# Shaping an antibody against valine–tRNA ligase

The target is valine–tRNA ligase from Acinetobacter populi, or possibly one domain of it.

Target sequence: MRTNSISIRLIPKAELGRLQKDLNKIQKQHDQITTKLSNEGFVAKAPAAVVEGKKAKLAEFADQLAKIKANMEQIAAL

Starting antibody Fv, with its heavy chain (HC) and light chain (LC) each numbered sequentially: VH: EVQLVESGGGLVQPGGSLRLSCAASGFTLKYWEIHWVRQAPGKGLEWVASIGPLGGTTSYADSVKGRFTISADTSKNTAYLQMNSLRAEDTAVYYCARKDDYDSDYDDTPGFDYWGQGTLVTVSS VL: DIQMTQSPSSLSASVGDRVTITCRASQSISNRLAWYQQKPGSAPSLLIYSASTLESGVPSRFSGSRSGTDFTLTISSLQPEDFATYYCQQSSGTPPWTFGQGTKVEIK

In silico complex, binder last:
Amino acid sequence: MRTNSISIRLIPKAELGRLQKDLNKIQKQHDQITTKLSNEGFVAKAPAAVVEGKKAKLAEFADQLAKIKANMEQIAAL
Amino acid sequence: EVQLVESGGGLVQPGGSLRLSCAASGFTLKYWEIHWVRQAPGKGLEWVASIGPLGGTTSYADSVKGRFTISADTSKNTAYLQMNSLRAEDTAVYYCARKDDYDSDYDDTPGFDYWGQGTLVTVSS
Amino acid sequence: DIQMTQSPSSLSASVGDRVTITCRASQSISNRLAWYQQKPGSAPSLLIYSASTLESGVPSRFSGSRSGTDFTLTISSLQPEDFATYYCQQSSGTPPWTFGQGTKVEIK
């Protein structure tokens, strides 16, 4: 017996797995920048443009994390 | 999702020109290093060129210096490789890849964490 | 320029085997070495950076190590999906940032 119902159930699980891998990577990148920006030596010594670039990347990672988490919640609700 | 998509490859005669595009999505290109890496058929990987964040330092392999120009257009979130005076030995699949910038005071040196699928350039009479 | 000498150029192994691939740098590169996997018809993908740091999402059977200018990629238990060509790349100093010539891993 072949039914599309079985295939549909497996598709959300595979997508959640892929999103979890993306989440883990972006979370690591976010935390690395957070740690660097918390280092008073780095912030005091680095050129202002470098510090501002890292702040911009941090904001972008935070936004990406929020979007991935929202997508995972939507899929889990199916 | 982070993606890089190359385009602009094709068949060209020796001495000709092509412009490759590397369209980025899911991240803001100007805050990253963008690199071009090529692979001749059946051969290994060869680094070609790079552009630093915010239109920073450009660098080229000796084999392409003076003939190739890397650039970026932040309004289109796209990097380019202008290839002039093409030679048979430039025949390759051309990949673009991104790399995080880093402070030399840290131990961790990032790699190319995302690559495009590549675009084929064939230089033949 | 820094030369990266990769060995072996190819190998055959069985599923479950421990596989070791070596890159030697022609001068000191500190820990600034990455390992990439490339499957036929696909772009390379990052496995390891900073000589020994595993990229997110890469299986823990992959590991990297450094002894001086000698760098090693180890696959602790080879899986069928590990059929690929592996490249090291240095990013020390000034360009060019050179790759090793690659190691093709074939499963018996």
């Amino acid at each position: 017996m072949r039914t599309n119902s079985i295939s549909i159930r497996l598709i959300p699980k595979a997508e959640l797995g892929r999103l979890q891998k993306d989440l883990n990577k972006i979370q690591k990148q976010h935390d690395q920048i957070t740690t660097k920006l918390s280092n008073e030596g780095f912030v005091a010594k680095a050129p202002a443009a470098v510090v501002e670039g890292k702040k911009a990347k941090l904001a972008e990672f935070a936004d990406q994390l929020a979007k991935i988490k929202a997508n995972m919640e939507q899929i889990a609700a199916l | 999702e982070v993606q890089l998509v190359e385009s602009g490859g094709g068949l060209v005669q020796p001495g000709g020109s092509l412009r490759l595009s590397c369209a980025a999505s899911g991240f803001t290109l100007k805050y990253w290093e963008i690199h071009w890496v090529r692979q001749a058929p059946g051969k290994g990987l060869e680094w070609v060129a790079s552009i630093g964040p915010l239109g920073g330092t450009t660098s080229y392999a000796d084999s392409v210096k003076g003939r190739f120009t890397i650039s970026a257009d932040t309004s289109k979130n796209t990097a380019y490789l202008q290839m002039n005076s093409l030679r048979a030995e430039d025949t390759a699949v051309y990949y673009c890849a991104r790399k995080d910038d880093y402070d030399s005071d840290y131990d961790d040196t990032p790699g190319f964490d995302y690559w495009g699928q590549g675009t084929l350039v064939t230089v033949s009479s | 320029d820094i030369q990266m000498t990769q060995s072996p150029s190819s190998l055959s192994a069985s599923v479950g085997d421990r596989v070791t691939i070596t890159c030697r740098a022609s001068q000191s590169i500190s820990n600034r070495l990455a390992w990439y996997q490339q499957k036929p018809g696909s772009a390379p993908s990052l496995l390891i950076y900073s000589a020994s740091t595993l990229e997110s999402g890469v299986p823990s059977r992959f590991s990297g190590s450094r002894s001086g200018t000698d760098f090693t990629l180890t696959i602790s238990s080879l899986q069928p999906e590990d059929f690929a060509t592996y490249y090291c790349q240095q990013s020390s100093g000034t360009p060019p940032w050179t790759f090793g010539q690659g190691t093709k891993v074939e499963i018996k």

Every structure and binding effect here comes from computation, and nothing has been measured.

## The heavy-chain loops and the acids around Lys25

In the starting design, HC Thr28 hydrogen-bonds to target Glu60 through both backbone and side chain, while HC Asp113 rests against target Lys25 and forms a salt bridge with it. What happens to affinity when HC T28S+D113K is introduced?

Predicted affinity falls sharply, and the variant has no reliable bound position. Putting a lysine where an acid faced Lys25 plausibly turns attraction into repulsion, although this round cannot separate the two mutations. The starting design remains the current lead.

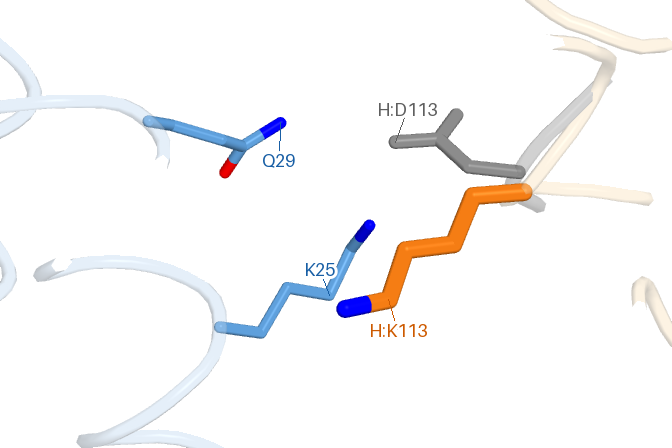
HC D113K is overlaid on the earlier pose beside target Lys25 and Gln29, with the old side chain gray, the new one orange and target residues blue. These views use one predicted model apiece and draw its polar contacts as dashes; a bond that most other predictions lack is treated as absent in the text.

LC Glu55 also forms a salt bridge with target Lys25. Should we expect LC E55D to leave binding intact, or change it?

The prediction is a change for the worse, with a pose too uncertain to read contacts from. Aspartate keeps the charge but is one carbon shorter, so it may meet the lysine at a less comfortable distance or angle. Glu55 stays.

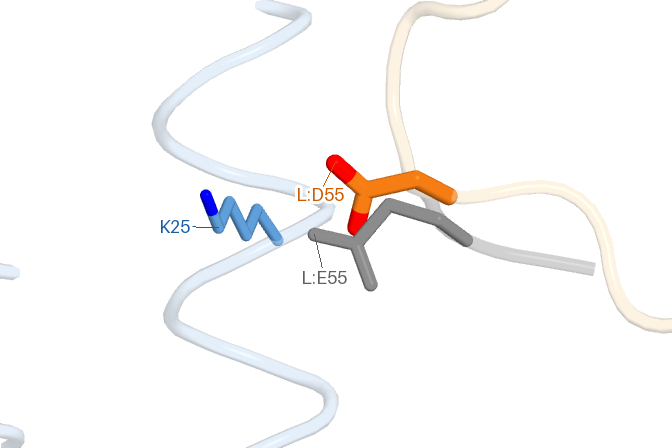
LC E55D is shown with target Lys25.

Back at HC Thr28, the hydrogen-bonding partner of target Glu60, what does T28P do to affinity?

It lowers predicted affinity a great deal, and no dependable pose emerges. Proline has neither a hydroxyl nor a backbone NH to donate, and it restricts the loop's shape. Any of these could undo the pairing with Glu60, and the mutation is dropped.

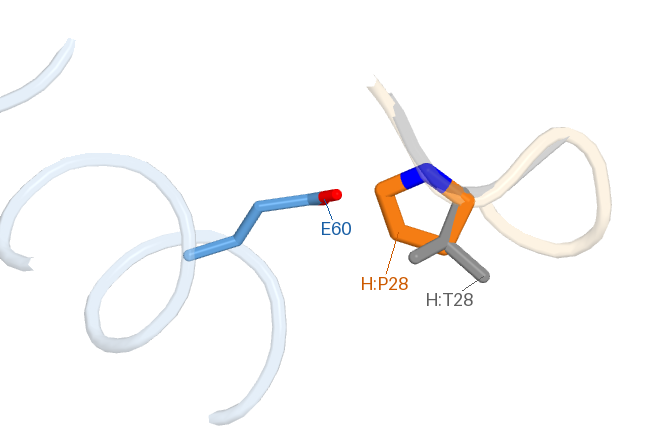
HC T28P is overlaid on the earlier pose next to target Glu60.

HC Asp101, in CDR-H3, forms salt bridges with target Lys54 and Lys57. Does the D101W variant hold onto the target as well as before?

No, it is predicted to hold on less well. The tryptophan lies against target Val50 and makes a backbone hydrogen bond to Lys54. Nearby, HC Asp100 picks up a salt bridge to Lys54, and HC Tyr106 reaches target Lys36 and Lys45. These gains apparently fail to replace an acid between two lysines, so Asp101 is kept.

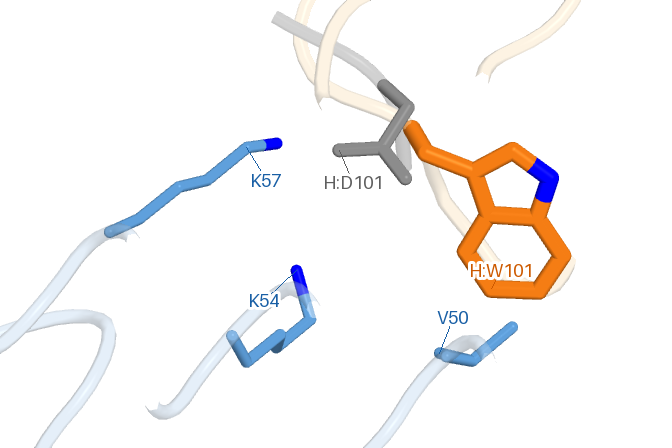
HC D101W appears with target Val50, Lys54 and Lys57.

## CDR-L2 and CDR-H1

LC Leu54 only grazes target Lys28. Does LC L54Y strengthen binding?

No, computed binding stays about the same. Tyrosine makes equally faint contact with Lys28, which suggests that this position is too peripheral for a larger ring to matter. The current lead keeps its leucine.

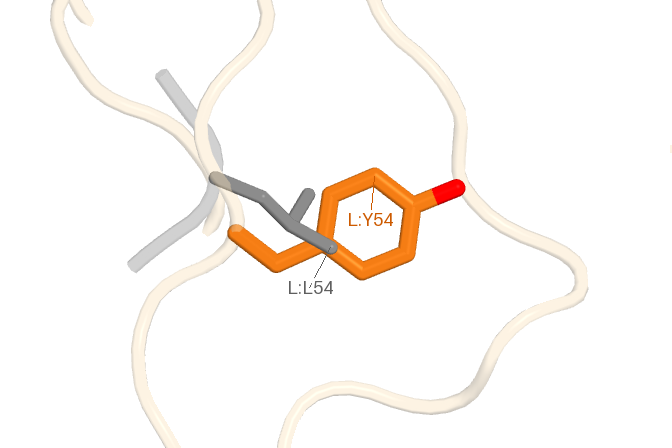
LC L54Y is shown with no target residue near enough to draw.

In CDR-H1, the backbone of HC Gly26 hydrogen-bonds to target Gln64, and HC Phe27 brushes target Glu60 and Gln64. What happens to affinity with G26N+F27H?

Predicted affinity falls, and the variant cannot be placed on the target with confidence. Glycine allows backbone shapes that other residues resist, and phenylalanine at this position often supports the loop from within. Either loss could be responsible, and neither mutation is retained.

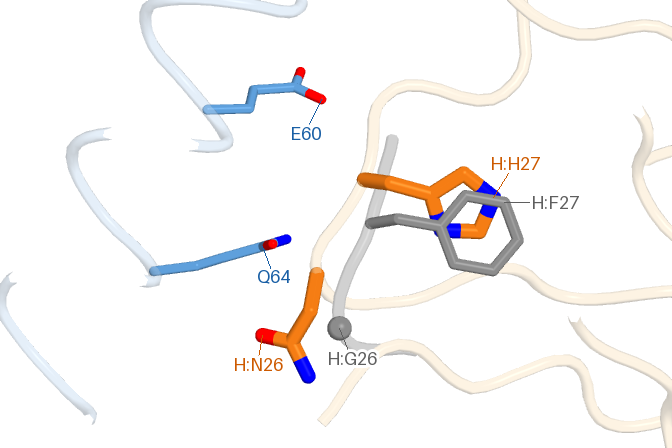
HC G26N+F27H is drawn alongside target Glu60 and Gln64.

LC Ser56 sits against target Lys25. Should we expect S56E to preserve binding, or alter it?

It alters predicted binding for the better. Glutamate keeps the contact with Lys25, extends along target Asn24 and hydrogen-bonds to it. Its longer reach and negative charge probably both suit this lysine-rich helix. LC S56E becomes part of the current lead.

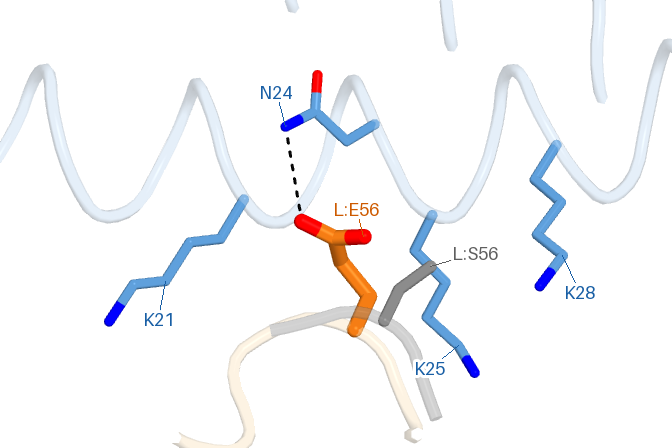
LC S56E is shown among target Lys21, Asn24, Lys25 and Lys28.

HC Tyr31 lies across target Gly53, Ala56 and Lys57, with a backbone hydrogen bond to Lys57, and HC Leu54 contacts target Ala49. What does HC Y31E+L54I do to affinity?

It lowers modelled affinity. Glu31 keeps the backbone bond but loses Gly53 and brings a negative charge close to target Glu60, while Ile54 only skims Ala49 and Gly53. Repulsion, looser packing or both may be at work, so even a lysine-rich target may not welcome acids everywhere. The pair is set aside.

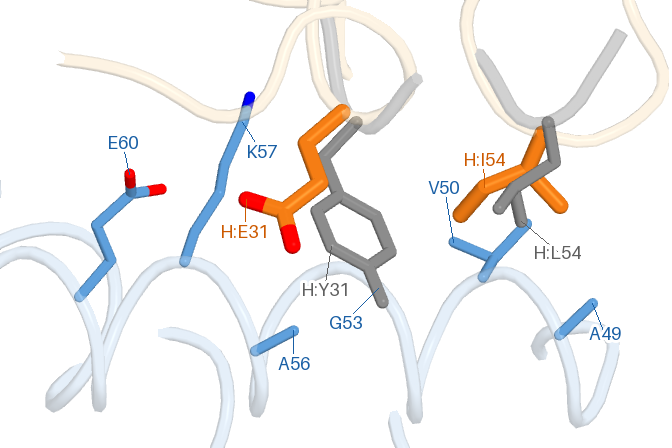
HC Y31E+L54I appears with target Ala49, Val50, Gly53, Ala56, Lys57 and Glu60.

## CDR-H3 and the light-chain contacts

HC Tyr102 makes only glancing contact with target Lys36. Does the Y102F variant hold on as well as the current lead?

Yes, about as well, according to the prediction. Phenylalanine has no consistent target contact, and the missing hydroxyl seems to contribute little. With no clear gain, the current lead is unchanged.

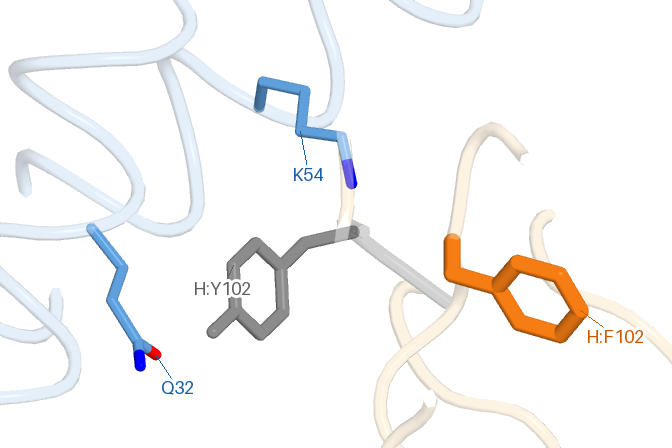
HC Y102F is shown with target Gln32 and Lys54.

LC Glu56 lies along target Asn24 and Lys25 and hydrogen-bonds to Asn24. Does E56Q strengthen binding?

No, predicted binding gets weaker. Glutamine still touches both residues, but the hydrogen bond is gone. Because the two side chains are nearly the same size, this comparison suggests that the carboxylate supplies something length alone cannot. Glu56 stays.

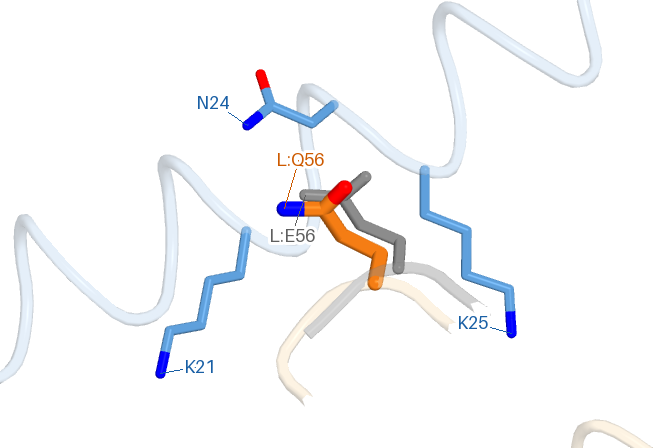
LC E56Q is drawn beside target Lys21, Asn24 and Lys25.

HC Asp105 sits in CDR-H3 without a lasting partner on the target. What happens to affinity when D105N removes its charge?

Computed affinity holds roughly steady, and asparagine finds no partner either. An acid's value here seems to depend on having something to pair with. The mutation is not carried forward.

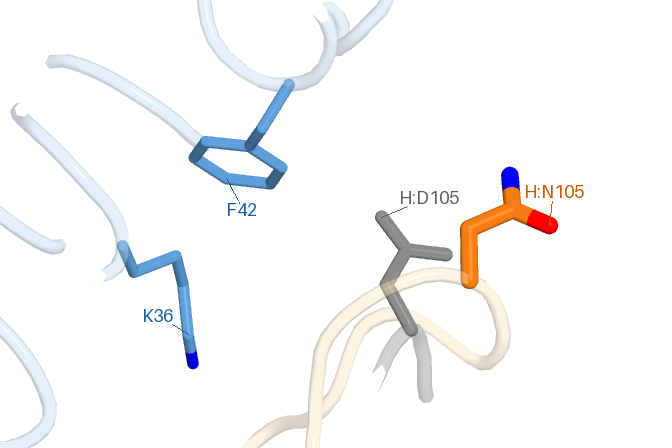
HC D105N appears with target Lys36 and Phe42.

HC Phe27 lightly touches target Glu60, and the framework residue LC Tyr49 hydrogen-bonds to target Lys28. Should we expect HC F27L + LC Y49H to leave binding intact, or change it?

Expect a change for the worse. Leu27 still grazes Glu60, but His49 loses hold of Lys28, and HC Tyr106 gains a contact with target Thr35. Histidine may be too short to stand in for tyrosine, though an effect of Leu27 on its loop cannot be excluded. Both mutations are dropped.

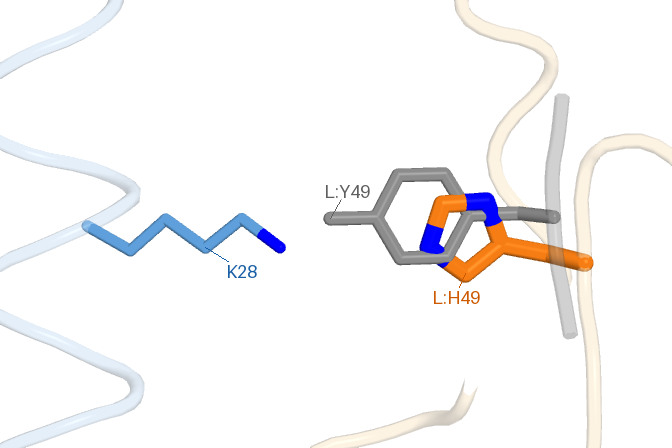
LC Y49H is shown with target Lys28.

## CDR-H2 and its neighboring loops

HC Gly52 has no regular contact with the target, and HC Tyr102 just reaches target Lys36. What does G52Y+Y102F do to affinity?

It raises predicted affinity, and both mutations join the current lead. Neither new residue touches the target consistently, so the contacts do not explain the gain. Y102F alone makes little difference on the same background, which points to G52Y, by itself or together with Phe102. The tyrosine might steady the surrounding loops, but that is conjecture.

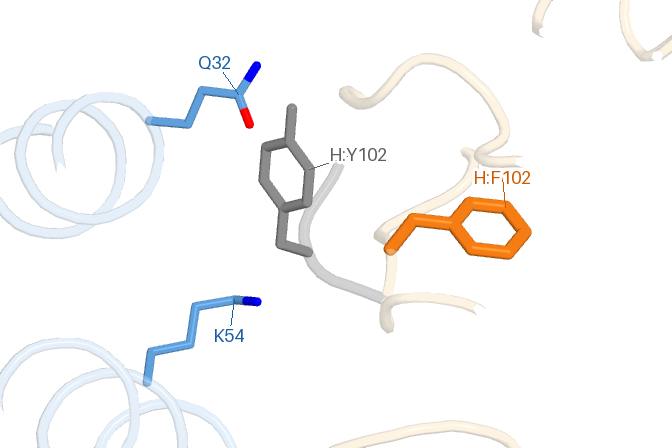
HC Y102F is drawn with target Gln32 and Lys54.

HC Tyr31 covers target Gly53, Ala56 and Lys57, and in the current lead HC Asp107 forms a salt bridge with target Lys36. Does Y31R+D107N hold on as well as before?

No, its predicted hold is far weaker. Arg31 keeps Ala56 and the backbone bond to Lys57 but loses the rest of the packing, and Asn107 lets go of Lys36. HC Tyr106 now leans on Lys36, while HC Asp101 loses its bridge to target Lys54. Both mutations make the binder more positive against a positive surface, so either could contribute. Neither is kept.

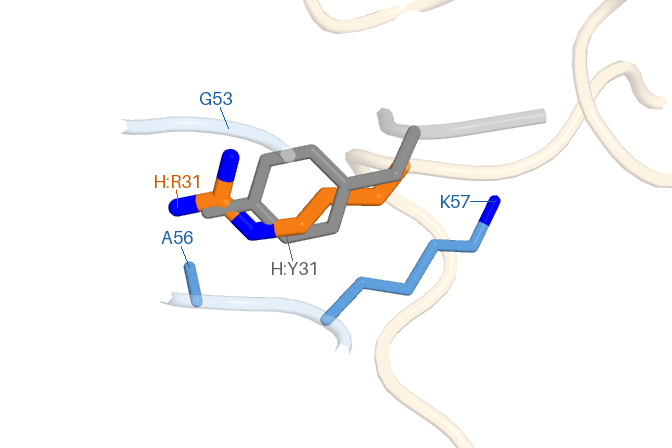
HC Y31R appears beside target Gly53, Ala56 and Lys57.

HC Gly55, in CDR-H2, makes no persistent contact with the target. Does HC G55E strengthen binding?

Yes, it strengthens predicted binding and enters the current lead. The glutamate merely brushes target Val50, which is too little to explain the result. Longer-range attraction to the target's lysines is one possibility, and a change in the loop's preferred shape is another.

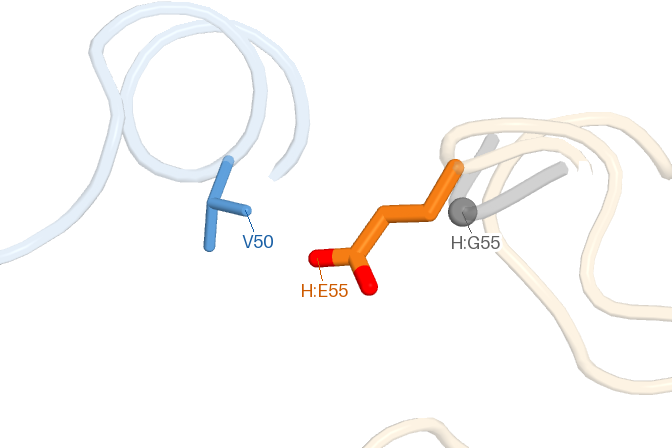
HC G55E is shown with target Val50.

## The contacts at Lys25 and Gln64

With CDR-H2 altered, LC Glu55 still forms its salt bridge to target Lys25. What happens to affinity when LC E55D is introduced on this background?

Predicted affinity falls steeply, even though aspartate keeps the salt bridge. Other contacts rearrange: HC Asp113 gains a hydrogen bond to target Gln29, HC Asp107 settles against target Lys36, and HC Leu54 comes away from target Val50. Perhaps the shorter acid reaches Lys25 only at a cost to the wider fit. LC Glu55 is retained.

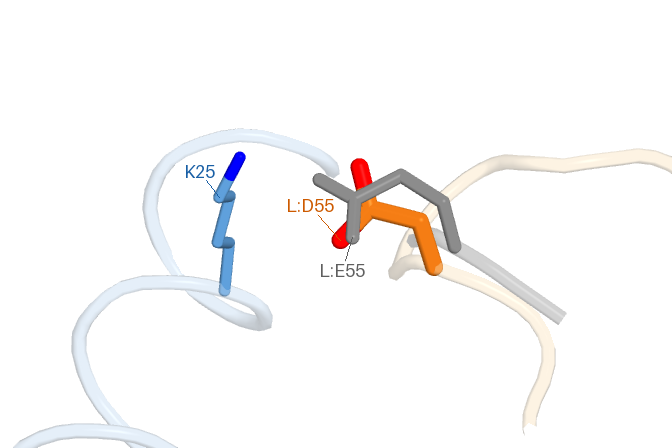
LC E55D is drawn next to target Lys25.

HC Gly26 meets target Gln64 through a backbone hydrogen bond. Should we expect G26I to leave binding as it is, or change it?

Modelled binding changes for the worse. The backbone bond survives, but HC Glu1 ends up near the like-charged target Asp22, HC Leu54 loses target Val50, and LC Glu56 loses its hydrogen bond to target Asn24. Replacing a flexible glycine may disturb how the antibody sits, which would also fit the earlier G26N+F27H round. Gly26 stays.

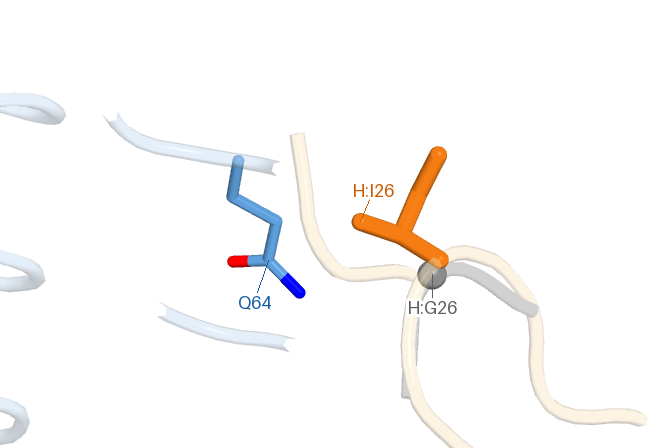
HC G26I appears with target Gln64.

HC Asp113 both presses against target Lys25 and pairs with its charge. What does D113G do to affinity?

It lowers predicted affinity greatly. Glycine hardly reaches Lys25, and the antibody shifts on the target. HC Asp100 leaves target Lys57 to pair with Lys25, HC Phe102 meets target Lys28, and HC Leu54 loses target Val50. Asp113 therefore seems to hold the interface in register, consistent with the earlier variant containing D113K. The mutation is discarded.

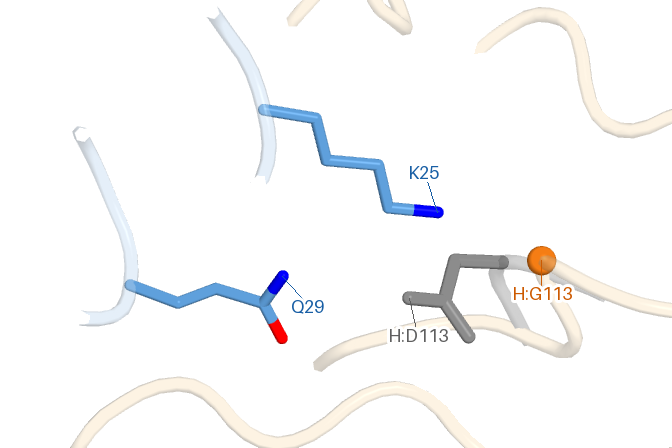
HC D113G is shown with target Lys25 and Gln29.

## The interface as a whole

The best design carries HC G52Y+G55E+Y102F and LC S56E. It is predicted to bind far better than the starting antibody, with moderate confidence in the modelled interface.

Final sequence: VH: EVQLVESGGGLVQPGGSLRLSCAASGFTLKYWEIHWVRQAPGKGLEWVASIYPLEGTTSYADSVKGRFTISADTSKNTAYLQMNSLRAEDTAVYYCARKDDFDSDYDDTPGFDYWGQGTLVTVSS VL: DIQMTQSPSSLSASVGDRVTITCRASQSISNRLAWYQQKPGSAPSLLIYSASTLEEGVPSRFSGSRSGTDFTLTISSLQPEDFATYYCQQSSGTPPWTFGQGTKVEIK

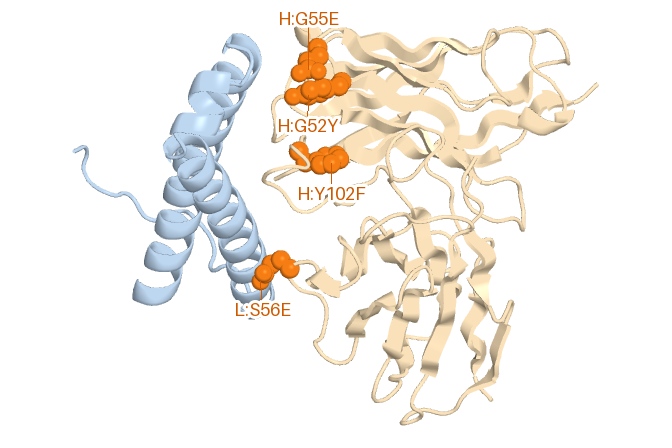
The whole final complex has the target in pale blue and the binder in pale orange, with side chains that differ from the start as orange spheres.

Above all, the predictions favor well-placed acids facing the target's helical lysines. Target Lys25 is served by HC Asp113 and LC Glu55, where glutamate's full length matters, with HC Tyr114 alongside. Next door, LC position 56 prefers glutamate to serine or glutamine and bonds to target Asn24. HC Asp100 and Asp101 together cover target Lys54 and Lys57, and HC Asp107 pairs with target Lys36.

Around these charges, the favored design keeps a flexible HC Gly26 at target Gln64, a hydrogen-bonding HC Thr28 at target Glu60, an aromatic HC Tyr31 over target Gly53, Ala56 and Lys57, and LC Tyr49 at target Lys28. The case for both tyrosines rests on paired mutations. Tyrosine at HC 52, tested only with Phe102, and glutamate at HC 55 are also favored, although their contacts do not show why.

LC 54, HC 102 and HC 105 tolerate the substitutions tried. What the predictions discourage is removing, shortening or reversing the paired acids, putting proline at HC 28 or bulk at HC 26, and probably trading the ring at HC 31 for a charge of either sign.